Designing a nanobody against an N-acetyltransferase domain protein

Our target was an N-acetyltransferase domain-containing protein. The site combined an exposed loop, rich in alanine and proline, with a neighbouring helical surface bearing aromatic and charged side chains.

Here is the target sequence: MSISVTTWSLEQTSPDDLRPAAGPAGDVRIVRAEVPSAEFSRFLYTAVGDDVSWRDRLALTRERWQEVVAAPGVETWVAYERGTPAGYIELAAQDGATVEIVYFGLIPAFRGRRIGGHLLSYGVARAWDLAERWPGTEPTKRVWLHTCSKDGPYAMDNYLRRGFRLFDTTIEEEL

And here is the nanobody we started from: DVQLVESGGGLVQPGGSLRLSCAASESISKGSVMAWYRQGPGEQRELVAVINSGGVTDYADSVKGRFTISRDNAKNMVYLLMSNLRPEDTAVYYCNRYYSGPWGQGTQVTVSS

Every structure and outcome here came from computation, and none was measured at the bench.

In the starting model, the binder's V33, L47 and CDR2 lay along the target stretch from D16 to A22. In CDR3, Y98 and Y99 met the target helix around Y122. Binder R97 formed a salt bridge with target E132, as did binder D61 with target R114.

1. In the mutant with Y98K and Y99R, predicted recognition of the target was far poorer than at the start. The binder's Y98 had nestled among target H118, S121, Y122 and A125, while Y99 rested against Y122 and R126. The mutant could not be placed reliably. Flexible, positive side chains probably made poor substitutes for rings, especially beside a target arginine.

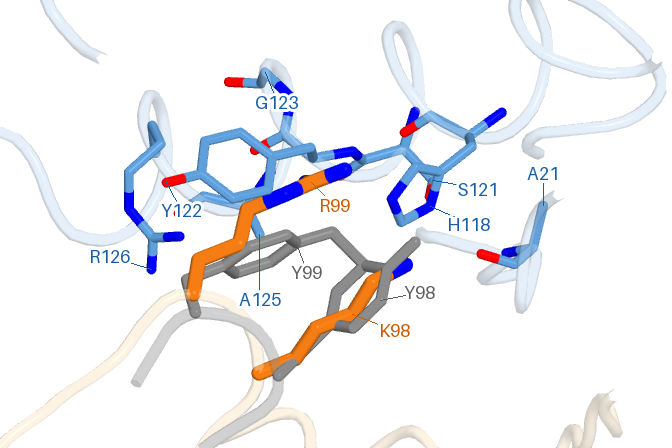
Y98K and Y99R are laid onto the earlier pose, with old side chains gray, new ones orange, and target residues including H118, Y122 and R126 blue. Each close-up shows one of several predicted models, with close polar atoms joined by dashes; some don't hold up in repeat predictions, and the text doesn't count them.

2. Following D58M and Y59E in CDR2, predicted affinity fell sharply relative to the starting design. Binder D58 had touched target A21 and A22 and hydrogen-bonded to the A22 backbone, whereas Y59 only grazed A22. No dependable binding arrangement emerged. Methionine may have suited that exposed backbone poorly, though the glutamate could share the blame.

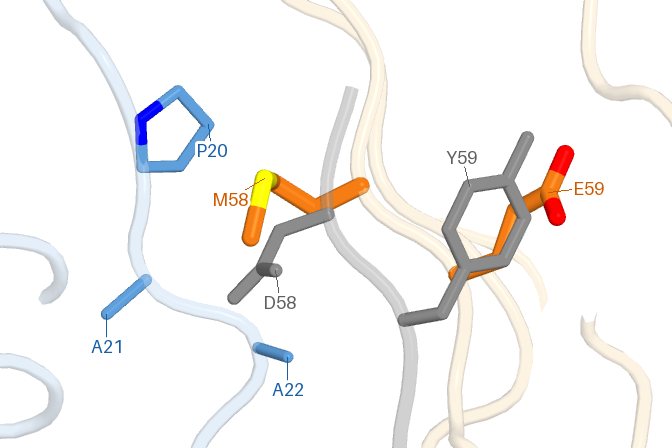
D58M and Y59E appear beside target P20, A21 and A22.

3. The changes R97G and Y99N were neutral for predicted affinity, so the starting design stayed. Glycine gave up the salt bridge to target E132, asparagine only brushed target Y122, and binder V33 lost contact with L18. Apparently neither of the original CDR3 side chains was essential.

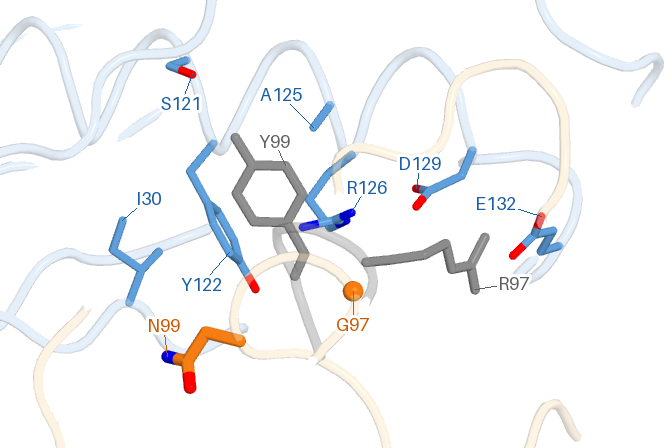
R97G and Y99N are shown with target Y122, R126 and E132.

4. Once V33G and V50I were made, the binder was predicted to grip far more loosely than the starting design. Its valines had flanked target P20, with V33 also reaching L18 and V50 reaching A22. No convincing complex formed. Removing one side chain while enlarging the other plausibly spoiled a close hydrophobic fit around the proline.

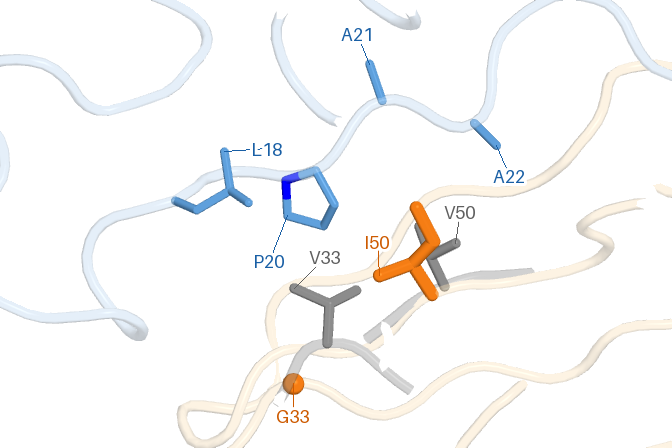
V33G and V50I appear with target L18, P20 and A22.

5. With D58S and Y99G in the sequence, predicted affinity was higher than at the start. Serine kept the aspartate's contacts with target A21 and A22, including the backbone hydrogen bond. Glycine surrendered most of the tyrosine's contact, but neighbouring binder S100 gained a hydrogen bond to target D129, perhaps because CDR3 could settle differently. Both changes were carried forward in the best design so far.

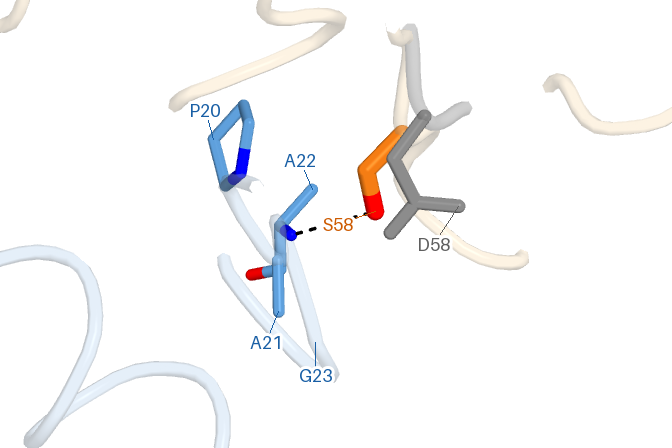
D58S is shown against target P20 through G23.

6. In the mutant with G31N and Y98H, modelled recognition was far poorer than in the best design so far. Binder G31, in CDR1, had skimmed target P15 and D16, and asparagine found no lasting partner. H98 retained target Y122 and a backbone hydrogen bond to R126 but lost S121 and A125. Hydrogen bonds from binder Q44 to target R29 and from binder S100 to target D129 also vanished. The smaller, more polar ring may have underfilled its site.

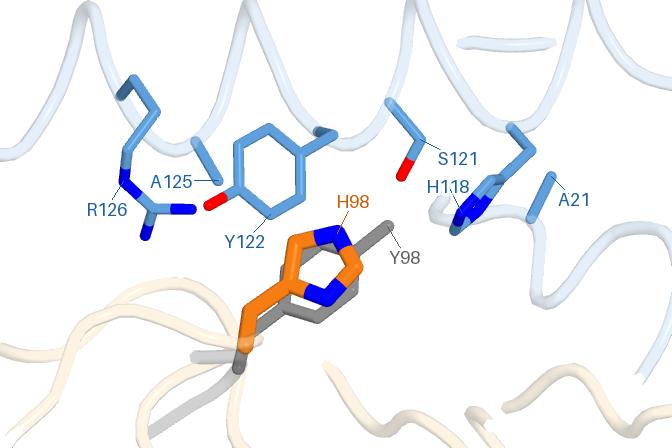
Y98H appears among target S121, Y122, A125 and R126.

7. Following R97Y and G99V, computed affinity dropped far below that of the best design so far. The binder lost the arginine that paired with target E132 and gained a branched side chain near target Y122. Valine might have constrained CDR3, but the mutant's position was too uncertain to tell.

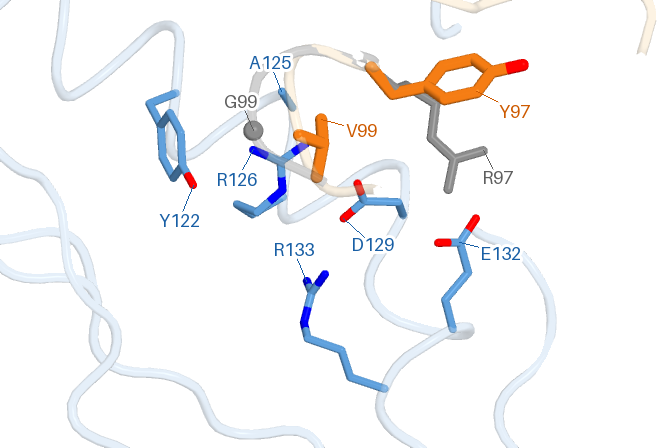
R97Y and G99V are overlaid on the earlier pose near target Y122, R126 and E132.

8. The changes Y98N and S100G greatly reduced predicted affinity against the best design so far. They removed the ring lying against target S121, Y122 and A125, along with the hydroxyl bonded to D129. The binder had no reliable placement, presumably because CDR3 had too little left to hold the helix.

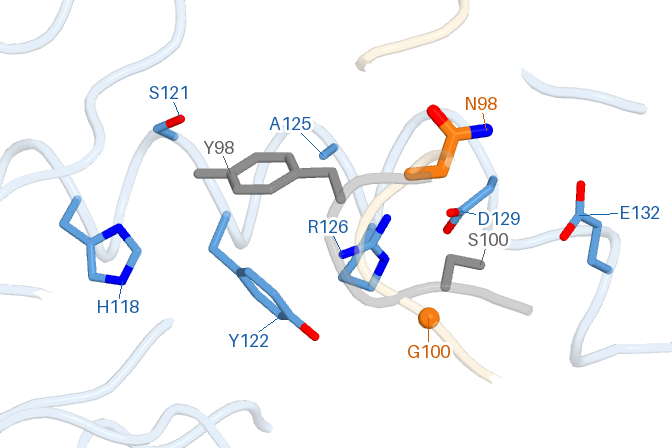
Y98N and S100G are laid onto the earlier pose beside target S121, Y122 and D129.

9. Once R97P and Y98W were made, the expected grip was much looser than that of the best design so far. The binder's former contacts with target E132 and the surface around Y122 gave way to an uncertain arrangement. Proline may have distorted CDR3, or tryptophan may have been too large; this pair could not separate those explanations.

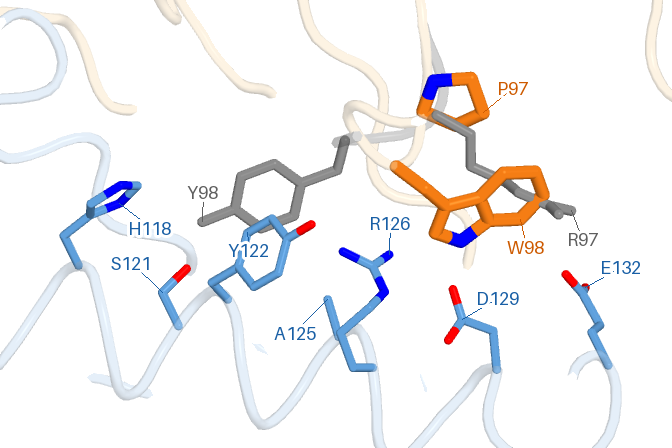
R97P and Y98W are superimposed on the earlier pose with target Y122, A125 and E132.

10. With V33F and R97H in place, predicted affinity was far lower than for the best design so far. Binder V33 had fitted against target L18 and P20, and R97 had paired with E132. No trustworthy complex emerged. Since mutant 3 tolerated losing that arginine, crowding by phenylalanine seemed a reasonable suspect.

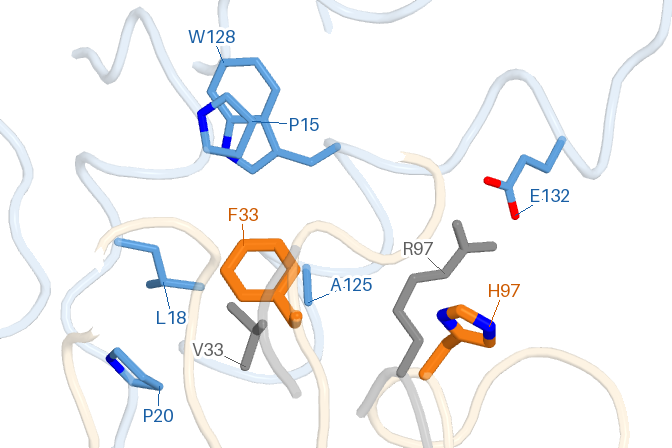
V33F and R97H are shown with target L18, P20 and E132.

11. In the mutant with N52L and V56Q, predicted recognition was much poorer than in the best design so far. Binder N52 had hydrogen-bonded to the backbone of target L18 and touched P20, while V56 lay against R19 and P20. Leucine could not supply that hydrogen bond, and glutamine made a nonpolar contact polar. Either might explain why the binder found no clear position.

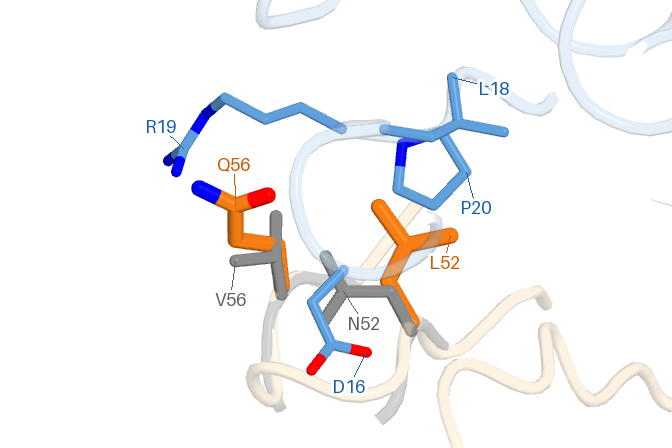
N52L and V56Q are overlaid on the earlier pose near target L18, R19 and P20.

12. Following S58L and S100G, modelled affinity decreased steeply from the best design so far. The binder's S58 had hydrogen-bonded to the backbone of target A22, and S100 to target D129. The mutant's placement was unreliable. As in mutant 2, a larger hydrophobic residue at 58 may have fitted badly, although losing the S100 hydroxyl could also have mattered.

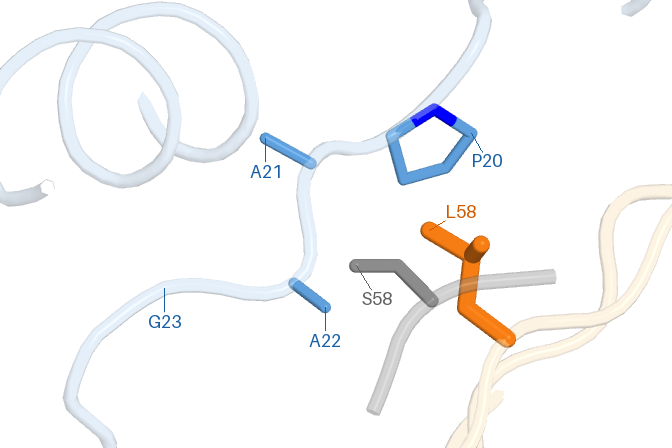
S58L appears beside target P20 through G23.

13. The changes S58D and Y59L enhanced predicted affinity over the best design so far, and both were kept. The restored aspartate made the same contacts as serine, leucine only grazed target A22, and binder Y98 regained contact with target H118. These small differences did not clearly explain the gain, but they suggested that serine had not been essential to the improvement in mutant 5.

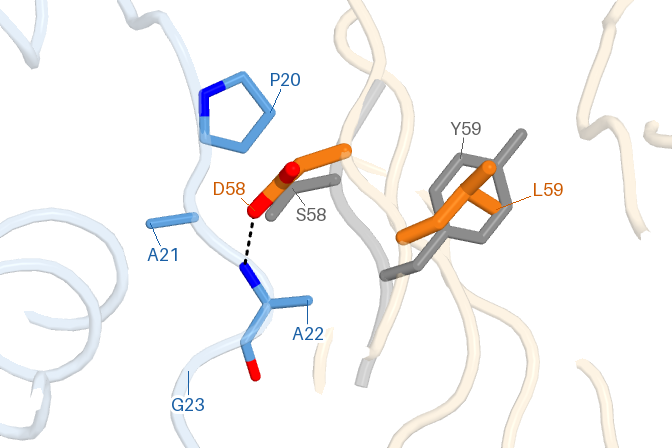
S58D and Y59L are shown with target A21, A22 and G23.

14. Once R97Y and G99K were made, the binder was predicted to grip more loosely than the best design so far. Its K99 took over the salt bridge to target E132, while Y97 merely brushed R126. Binder V50 gained contact with target A22, and Y98 gained a hydrogen bond to the Y122 backbone, but V33 lost L18. The new contacts apparently did not repay the costs, possibly including the loss of glycine's flexibility.

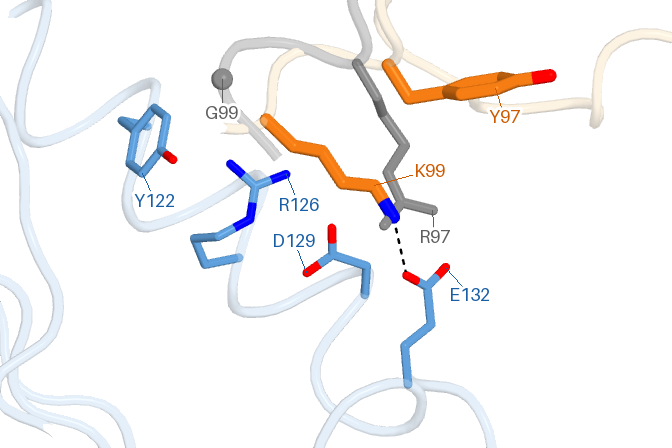
R97Y and G99K appear near target Y122, R126, D129 and E132.

15. With S53Y and Y98F in the sequence, predicted affinity was higher than for the best design so far, and both changes stayed. Binder Y53 leaned against target D16, replacing serine's hydrogen bond. F98 lost the hydrogen bonds to target A21 and S121, yet kept its ring against H118, S121, Y122 and A125 and its backbone bond to R126. Binder V50 also gained contact with target A22. The ring at 98 thus seemed to matter more than its hydroxyl, though neither change could be credited alone.

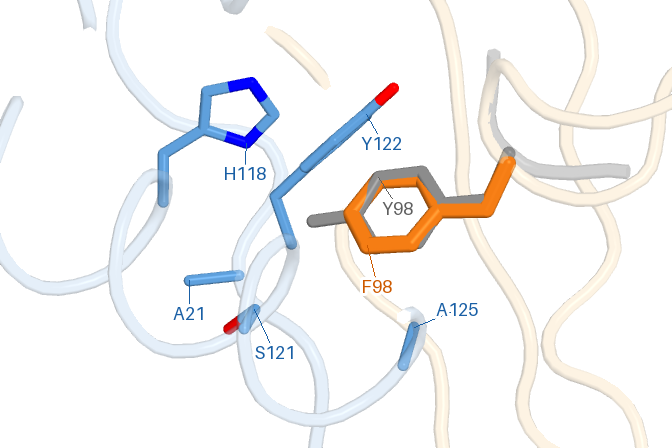
Y98F is shown among target H118, S121, Y122 and A125.

Mutant 15 was the best design overall. It carried S53Y, Y59L, Y98F and Y99G, had a confidently modelled interface, and was predicted to bind far better than the start.

Here is its sequence: DVQLVESGGGLVQPGGSLRLSCAASESISKGSVMAWYRQGPGEQRELVAVINYGGVTDLADSVKGRFTISRDNAKNMVYLLMSNLRPEDTAVYYCNRFGSGPWGQGTQVTVSS

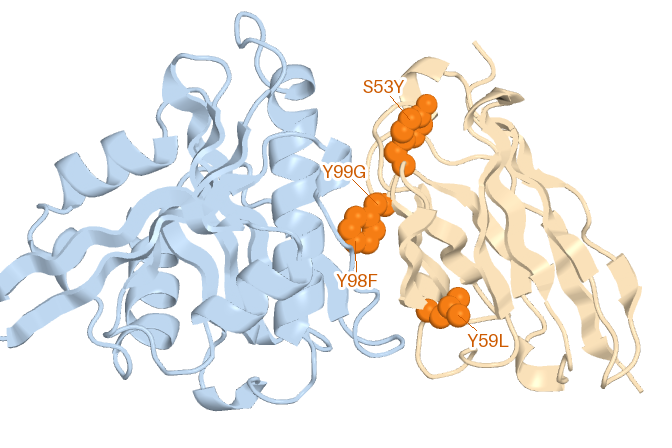
The whole final complex shows the target in pale blue and the binder in pale orange, with side chains that differ from the start as orange spheres.

So what did this target want? Because the changes came in pairs, the preferences at single positions remained inferences. Against the target helix, the predictions favored a six-membered aromatic ring at binder position 98, either phenylalanine or tyrosine, with glycine beside it at 99. Binder R97 ended up paired with target D129 and E132, although one mutant lost it at no net cost.

Along the target loop, they favored compact valines at binder positions 33, 50 and 56, asparagine at 52, and a short polar residue at 58, the last two bonding to exposed backbone. Tyrosine at 53 and leucine at 59 were accommodated. The things to avoid, by these predictions, were resizing the binder's valines around target P20, putting hydrophobic side chains at 52 or 58, and replacing the ring at 98 with something charged, smaller or bulkier.